Substitutions in a minibinder against a nematode glutathione transferase

The target is glutathione transferase from Caenorhabditis briggsae, and the binder is an 85-residue minibinder.

Target sequence: MVSYKLTYFDGRGAGEICRQIFAYAGQEYEDQRLTDEQWEESPIQPTPNAHHRRKASCSIPRHVSLPCSRVWHQRENSFRRGSTRPYLAVKLGYTEGDADTLYKTVYLPAFKKHYGFLSKALKSSGHGFLVGDSLTWIDLLVAQHSADLLKREGESLFDEYPEMKTHSQDVQRIPQIAKWIEKRPVSDW
Starting binder sequence: DDTLEEFLELIEELDKEFKELKENPGPDLPKFLTKMIHVQEYLFFYGLFDDGGFDDFDFDDFDFPMTLEQKDGGIHKVFGTNASR

Folding the sequences together gives this model.
């Protein structure tokens, strides 16, 4: 019998898509969530909603497989390359900068580019899924990301892409996903 | 539009792996989850579309503060974080 144990922070973040794939497949697994003490100086989270936990000083527990300062350095170096990372880093308090200017000149253009591509894919399929005529893992990933953006940045961000808001709502109402969402721990991120 | 086609091709390739894993979630599931996390990182946090699209995408270059353990009949494997990269 195969068994799985997922270890990640106590939040949605990059771990949530893994949890939703397990839930959709009906695959049992151990959902181990690390405490703030184990990840106090963890690198910038893959999710923008990790703000509360990411404000704590990162201290690298000696028994973790990767030092959090090393992961932080790699993600910090990547901030200059990505379009949404400079805004998110300032908004979440990891770097100094002008969040309003970064939102208007960096974040919004990148969001429109990314969601422009996603909207085209959704419309091209014609079935309410991003690829083909049935649910795939990318629908789970994008639906959760959209739900997080709707909450973090406000629903007006999706005024140009109302079909992406509808897609997120429809995917997250799938019974196995909805059941997981109802029972998962509440988190800011 | 070339970036959109590259994106859809990548998703279709990973979708084939996903459907196989759903039917038989055996030893390849952690490897697939690692690829998916990398795609998520590029799409939403690292701004993959700003770097000229997916032709520069490298699944092996990212670090994650996440591990997945698999136990199969006494065999124990650990995946995640960049120690193996």
């Amino acid at each position: 019998m195969v068994s799985y144990k997922l270890t990640y922070f106590d939040g949605r973040g990059a771990g949530e898509i893994c949890r939703q794939i397990f839930a959709y497949a009906g695959q049992e697994y151990e959902d181990q969530r690390l405490t703030d003490e184990q990840w106090e100086e963890s690198p910038i989270q893959p999710t923008p909603n990790a703000h509360h936990r990411r404000k704590a000083s990162c201290s690298i527990p000696r028994h973790v497989s990767l030092p959090c300062s090393r992961v932080w350095h790699q993600r910090e170096n990547s901030f200059r390359r990505g379009s949404t990372r400079p805004y998110l880093a300032v908004k979440l308090g990891y770097t100094e900068g002008d969040a309003d200017t970064l939102y208007k000149t960096v974040y919004l253009p990148a969001f429109k580019k990314h969601y422009g591509f996603l909207s085209k894919a959704l419309k091209s399929s014609g079935h309410g899924f991003l690829v083909g005529d049935s649910l795939t893992w990318i629908d789970l990933l994008v639906a959760q990301h959209s739900a997080d953006l709707l909450k973090r940045e406000g629903e007006s961000l999706f005024d140009e892409y109302p079909e992406m808001k509808t897609h997120s709502q429809d995917v997250q109402r799938i019974p196995q996903i909805a059941k997981w969402i109802e029972k998962r721990p509440v988190s800011d991120w | 539009d070339d970036t959109l086609e590259e994106f859809l091709e990548l998703i279709e390739e990973l979708d084939k792996e996903f459907k196989e894993l759903k039917e038989n979630p055996g030893p390849d599931l952690p490897k697939f989850l690692t690829k998916m996390i990398h795609v998520q990182e590029y799409l939403f946090f690292y701004g993959l579309f700003d770097d000229g699209g997916f032709d520069d995408f490298d699944f092996d270059d990212f670090d994650f503060p996440m591990t997945l353990e698999q136990k199969d009949g006494g065999i124990h494997k650990v995946f995640g974080t960049n120690a193996s990269r």

The structures described here are computed models, and every effect on binding is likewise a computational estimate, drawn from how a structure prediction model judged the interface; nothing was measured.

The first round tested F45Y in the starting design. Carrying F45Y, the binder was predicted to be unchanged in binding relative to the running best, which stayed as it was. Phe45 sits in a loop of the binder and had only slight contact with Thr84 and Arg85 of the target. In the model Tyr45 lay against the target's Arg80 instead, and the whole pose shifted. One marginal contact was exchanged for another at the rim, which may be why little changed.

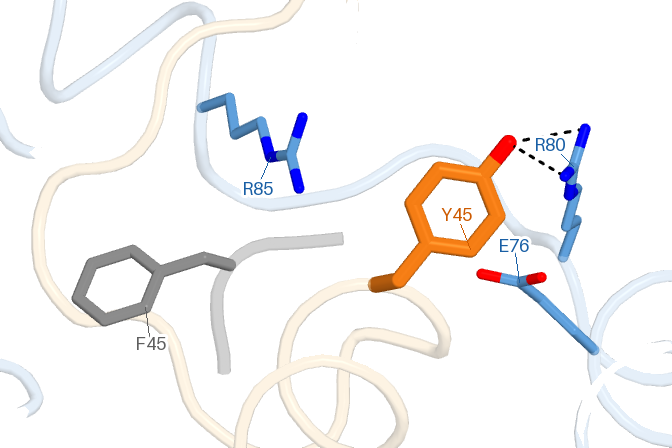
Close-up of F45Y, with the old side chain in gray, the new one in orange and target residues Glu76, Arg80 and Arg85 in blue; the old binder is laid onto the new pose. Each close-up shows one of several predicted models, with close polar atoms joined by dashes; a bond that most other predictions lack is treated as absent in the text.

Next came L29F, also in the starting design. For the binder in complex with the target, this was predicted to be an affinity-neutral change, and it was not carried forward. Leu29, on the binder's second helix, rested on the target's Phe22. Phe29 kept that contact and added Tyr4 and Ile21, while the binder's Lys22 lost its hydrogen bond to Tyr24. The larger ring remained in a greasy, aromatic setting, and the contact lost elsewhere may have offset what it gained.

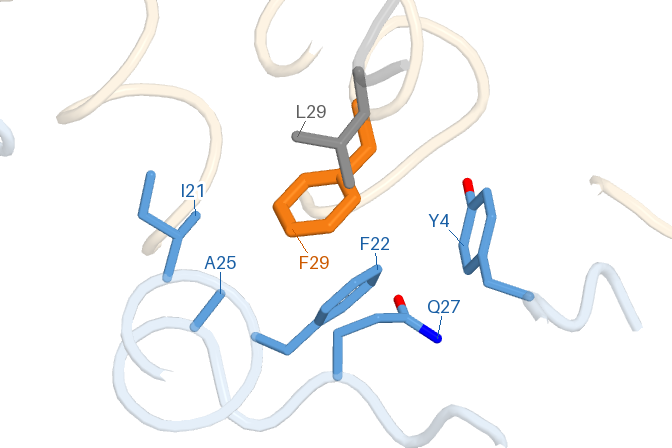
Close-up of L29F, with target residues Tyr4, Ile21, Phe22, Ala25 and Gln27.

The third round combined L29E, V39A and D63L. With all three introduced, the complex with the target was predicted to be weaker, and the running best was kept. Before the change, Leu29 met Phe22, Val39 on the same helix met Trp137, and Asp63, in a loop, hydrogen-bonded to Gln74 and, through its backbone, to Arg75. The variant's pose was too uncertain for new contacts to be read. A charged glutamate facing Phe22 is a plausible liability, but the three substitutions cannot be separated.

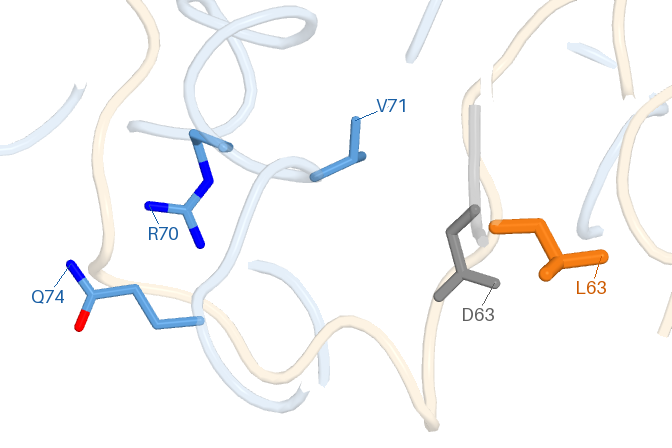
Close-up of D63L, with target residues Arg70, Val71 and Gln74.

P30F, F44D and K71T were then made together. Per the model, the trio probably enhances recognition of the target, and it became the new running best. On helix 2, Phe30 kept the contact with Tyr4 that Pro30 had made. In the neighboring loop, Phe44 had lain against Leu141, Val142 and His145, whereas Asp44 sat loosely near Arg85. Thr71, on the binder's strand, preserved the backbone pairing with Ser3. The pose moved: Phe18 of the binder gained Leu135, while Leu4 lost Phe117, Ile11 lost Ile138 and Leu33 lost Cys18. An acidic residue near a basic one may have helped, though the gain belongs to the set.

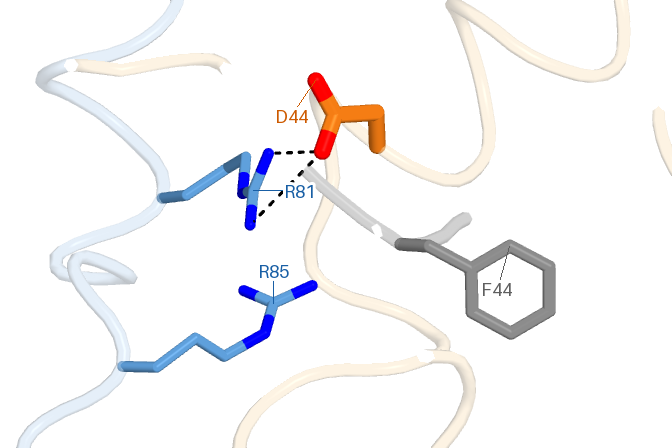
Close-up of F44D, with target residues Arg81 and Arg85; the old binder is laid onto the new pose.

G73N followed, just past the binder's strand. Carrying it, the binder was predicted to be unchanged in binding relative to the running best, so Gly73 stayed. Both residues only grazed the target's Met1. The pose shifted, with the backbone of Phe30 now hydrogen-bonded to Tyr4 and Asp44 forming a salt bridge with Arg85. Those additions look favorable, yet the prediction did not register them as a gain.

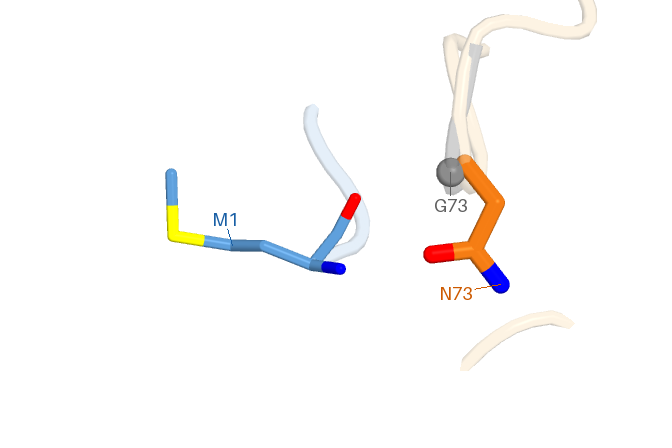
Close-up of G73N, with target residue Met1.

Q70K was tried alone on the binder's edge strand. For the binder in complex with the target, it was predicted to be an affinity-enhancing change, and Lys70 was carried forward. Gln70 had covered Val2 and Tyr4 and hydrogen-bonded to Tyr4; Lys70 covered the same two residues without that hydrogen bond. Elsewhere Leu33 regained Cys18 and Phe30 lost its contact with Tyr4. These contacts do not clearly explain the improvement.

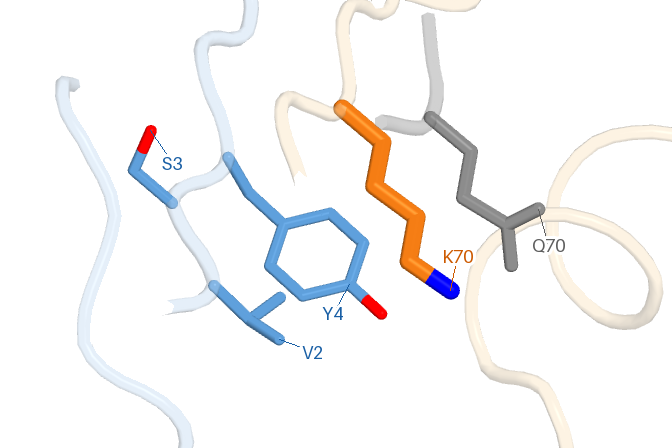
Close-up of Q70K, with target residues Val2, Ser3 and Tyr4.

M36I, F62Y and K70N came as a set. When they were introduced, the complex with the target was predicted to be weaker, and the running best stood. Met36, in the middle of helix 2, had touched Ile17, Cys18, Ile21 and Trp137; Ile36 kept all but Cys18. Tyr62 came loosely near Trp39 and Gln45, where Phe62 had touched nothing steadily. Asn70 still covered Val2 and Tyr4. In the shifted pose Phe30 regained Tyr4 and the side chain of Thr71 hydrogen-bonded to the backbone of Ser3, but the binder's Asp72 lost Val2. The contacts do not show which substitution did the harm.

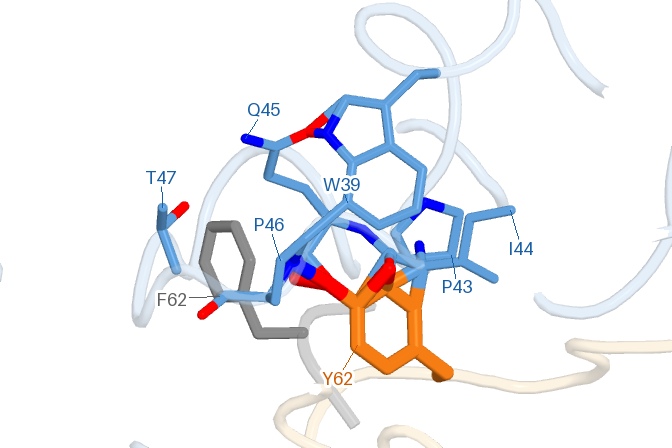
Close-up of F62Y, with target residues Trp39, Pro43, Ile44, Gln45, Pro46 and Thr47; the old binder is laid onto the new pose.

The following round joined M36D, D56E and M66I. Per the model, this combination probably impairs recognition of the target severely, and it was not kept. Met36 occupied the hydrophobic ground of Ile17, Cys18, Ile21 and Trp137, and Met66, in the loop before the strand, lay on Leu6, Tyr8, Ala14 and Cys18. Asp56 had no steady contact. The new pose could not be placed with confidence. Putting a negative charge among nonpolar residues at position 36 is the likeliest cause, though M66I was present too.

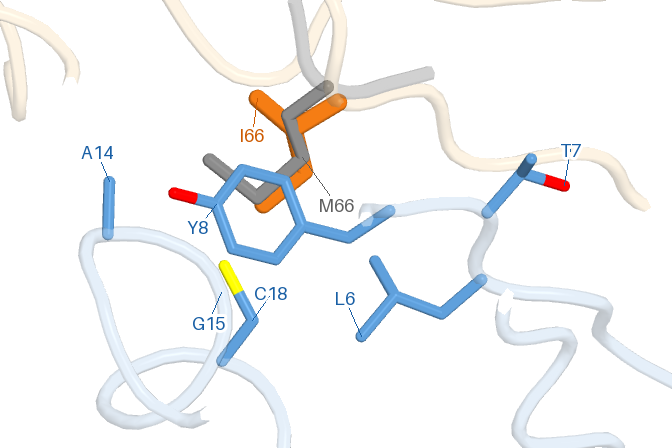
Close-up of M66I, with target residues Leu6, Thr7, Tyr8, Ala14, Gly15 and Cys18.

K19V, K22Y and F30I were tested together. Carrying them, the binder was predicted to be greatly impaired in binding relative to the running best, which remained in place. Lys19, on helix 1, had hovered near Ser134, Leu135 and Thr136; Lys22, in the loop after it, lay along Tyr24; Phe30 just reached Tyr4. No dependable pose emerged for the variant, so the cause stays open. Two lysines were lost at once, and their polarity may matter at this edge.

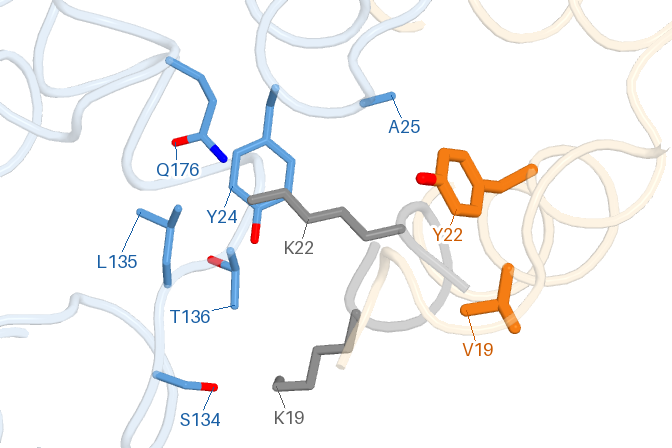
Close-up of K22Y and K19V, with target residues Tyr24, Ala25, Ser134, Leu135, Thr136 and Gln176; the variant is laid onto the earlier design's pose.

F32M, L33Y and F54T were the next set. For the binder in complex with the target, they were predicted to be a strongly affinity-reducing change, and none was retained. On helix 2, Phe32 had spanned Ile21 and Trp137, but Met32 kept only Trp137. Leu33 had filled in against Cys18, Ile21 and Phe22, and Tyr33 held none of them. Position 54 was free of the target throughout. The pose shifted: Phe18 lost Tyr24, Leu135 and Thr136, while Val39 and Leu43 gained Leu141 and Tyr42 gained His114. The bulkier, more polar tyrosine may not suit the site Leu33 occupied.

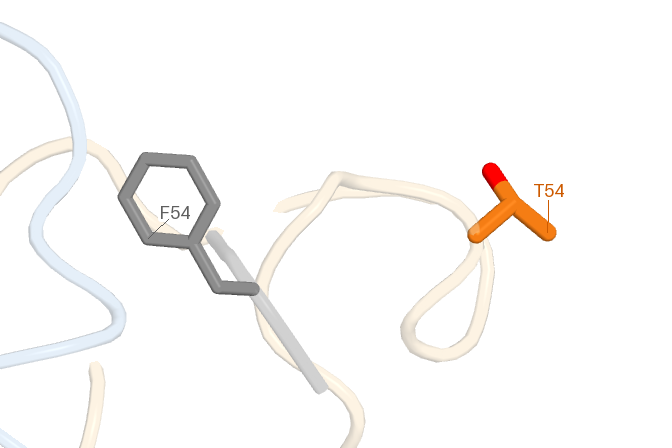
Close-up of F54T, with no target residue near enough to be drawn; the old binder is laid onto the new pose.

M36L and F64M were paired. When they were introduced, the complex with the target was predicted to be tighter, and both were carried forward. Leu36 retained Ile17, Ile21 and Trp137 but gave up Cys18. In the loop before the strand, Phe64 had met only Phe9, whereas Met64 reached Tyr8, Phe9 and Trp189. Leu21 of the binder also gained Tyr24 and Leu29 gained Ala25, while Asp15 lost Thr136. The wider nonpolar contact of Met64 may have contributed, but the pair was not tested apart.

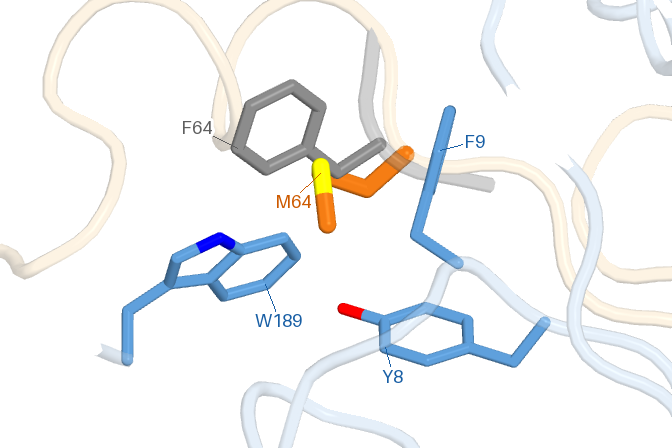
Close-up of F64M, with target residues Tyr8, Phe9 and Trp189.

F45T, G53E and S84P were combined. Per the model, they probably leave recognition of the target intact, and the running best was unchanged. Phe45 had only brushed Arg75, and Thr45 touched nothing steadily. Positions 53 and 84 were clear of the target before and after. Although the pose shifted, little of the interface was at stake, which fits the result.

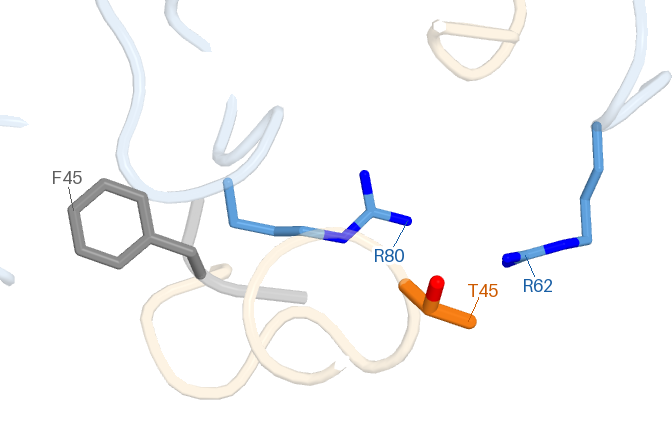
Close-up of F45T, with target residues Arg62 and Arg80; the old binder is laid onto the new pose.

I11F, L29I and F30W were introduced together. Carrying them, the binder was predicted to be impaired in binding relative to the running best, and they were set aside. Phe11, on helix 1, kept Trp137 and added Ile138. Ile29 exchanged Ala25 for Ile21 while keeping Tyr4, Phe22 and Gln27. Trp30 settled firmly on Tyr4, which Phe30 had only grazed. Asp15 gained Thr136, Phe32 gained Trp137 and the backbone of Gly26 hydrogen-bonded to Tyr4. Against this, Leu21 lost Ile21 and Tyr24, and Leu36 lost Ile21. Those lost hydrophobic contacts may have outweighed the local gains.

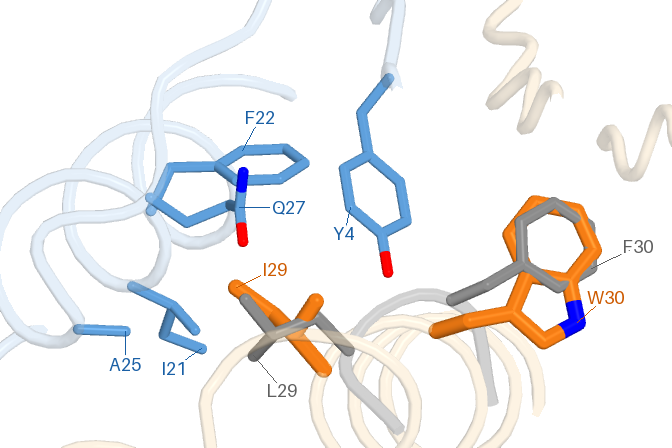
Close-up of L29I and F30W, with target residues Tyr4, Ile21, Phe22, Ala25 and Gln27.

T3I, F30W and F57K made up another set. For the binder in complex with the target, they were predicted to be an affinity-reducing change, and the running best held. Positions 3 and 57 touched nothing before or after. Trp30 again settled on Tyr4, and again Leu21 lost Ile21 and Tyr24 while Leu36 lost Ile21. Leu68 gained Leu6 and Glu69 gained a salt bridge with Lys5. The shared F30W and shared losses point to the bulky tryptophan, but do not prove its role.

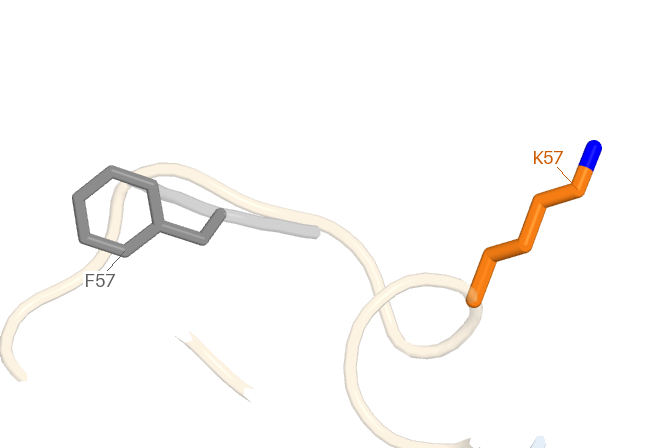
Close-up of F57K, with no target residue near enough to be drawn; the old binder is laid onto the new pose.

D1M, L48E and K70Q were made at once. With them introduced, the complex with the target was predicted to be no different, and they were not adopted. Position 1 was free of the target. In its loop, Leu48 had rested on Leu118, while Glu48 only approached Leu88 and His145. Gln70 kept Val2 and Tyr4 and restored the hydrogen bond to Tyr4, but Lys19 lost one to Ser134. Small gains and losses may have cancelled.

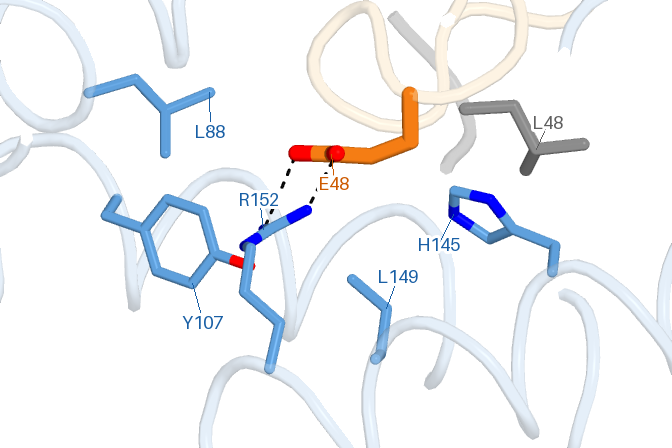
Close-up of L48E, with target residues Leu88, Tyr107, His145, Leu149 and Arg152; the old binder is laid onto the new pose.

E41Q, L43Y and K70L were tried together. Per the model, they probably impair recognition of the target, and Lys70 was retained. Positions 41 and 43 had no steady contact in either version. Leu70 kept Tyr4 but lost Val2. Phe30 regained Tyr4, through both its side chain and a backbone hydrogen bond, and Asp15 gained Thr136; however, Phe18 lost Ile21, and Leu21 lost Ile21 and Tyr24. The shorter, uncharged Leu70 may be a poorer fit on the strand, though the other losses could matter as much.

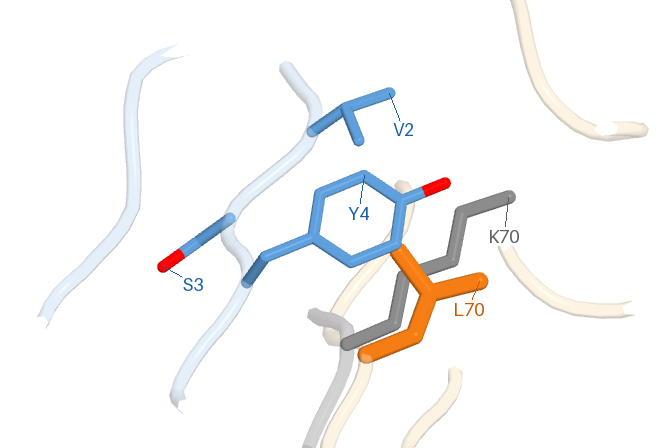
Close-up of K70L, with target residues Val2, Ser3 and Tyr4.

L48I was tested alone. Carrying it, the binder was predicted to be unchanged in binding relative to the running best, and Leu48 stayed. Leu48 had touched Leu118; Ile48 instead made a backbone hydrogen bond to His114 in a shifted pose. One modest contact replaced another, consistent with the flat result.

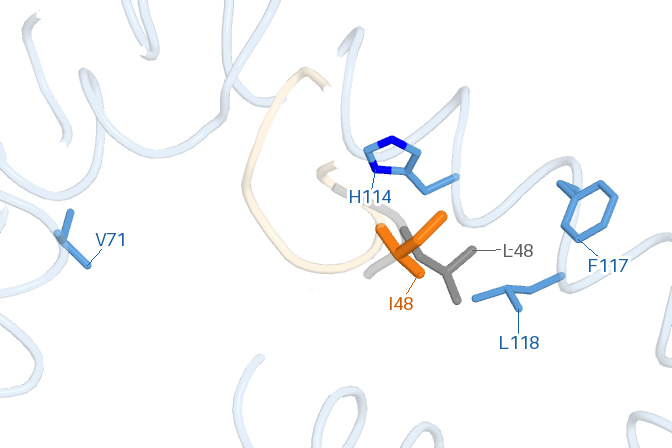
Close-up of L48I, with target residues Val71, His114, Phe117 and Leu118.

The overall best was therefore the design that took up M36L and F64M on top of P30F, F44D, K71T and Q70K. It was predicted to bind far better than the starting design.

Final binder sequence: DDTLEEFLELIEELDKEFKELKENPGPDLFKFLTKLIHVQEYLDFYGLFDDGGFDDFDFDDFDMPMTLEKTDGGIHKVFGTNASR

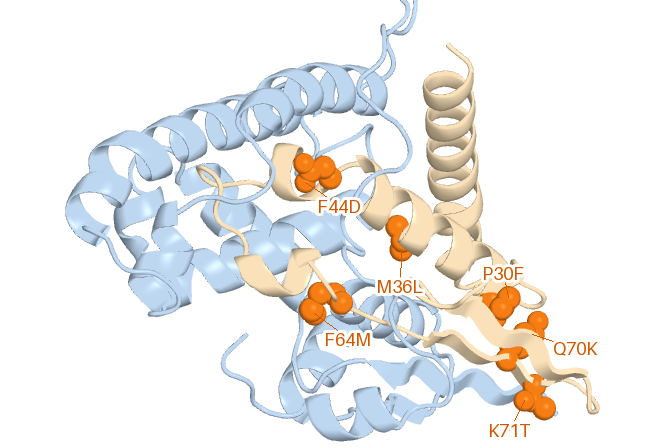
The whole final complex, with the target in pale blue, the binder in pale orange and the side chains that differ from the start as orange spheres.

What this target wants, as far as the predictions show, is a nonpolar helical face set against its Ile17, Cys18, Ile21, Phe22, Tyr24 and Trp137. The binder supplies it with Phe18 and Leu21 on helix 1 and Leu29, Phe32, Leu33 and Leu36 on helix 2. Position 36 favors leucine; aspartate there came with a severe predicted loss and isoleucine with a plain one, both in company. At position 29, phenylalanine alone was tolerated, while sets containing glutamate or isoleucine fared worse. Leu33 is best left alone, since its change to tyrosine belonged to a badly weakened set.

The second element is a strand whose residues 67, 69 and 71 pair through their backbones with the target's Thr7, Lys5 and Ser3, so threonine served at 71. Beside them, lysine at 70 was favored over glutamine when tested alone, though a later set restoring glutamine came out even; sets with asparagine or leucine there were weaker. Before the strand, Met64, Pro65 and Met66 offer nonpolar cover to Tyr8, Phe9 and neighboring residues. Near the target's arginines, an acidic Asp44 is a reasonable choice, and in the final model it forms a salt bridge with Arg75.

The predictions advise against charge in the hydrophobic face and, more tentatively, against tryptophan at 30, which appeared in two weakened sets. Positions 45, 48 and 73 tolerated every change tried, so they offer freedom but little predicted gain.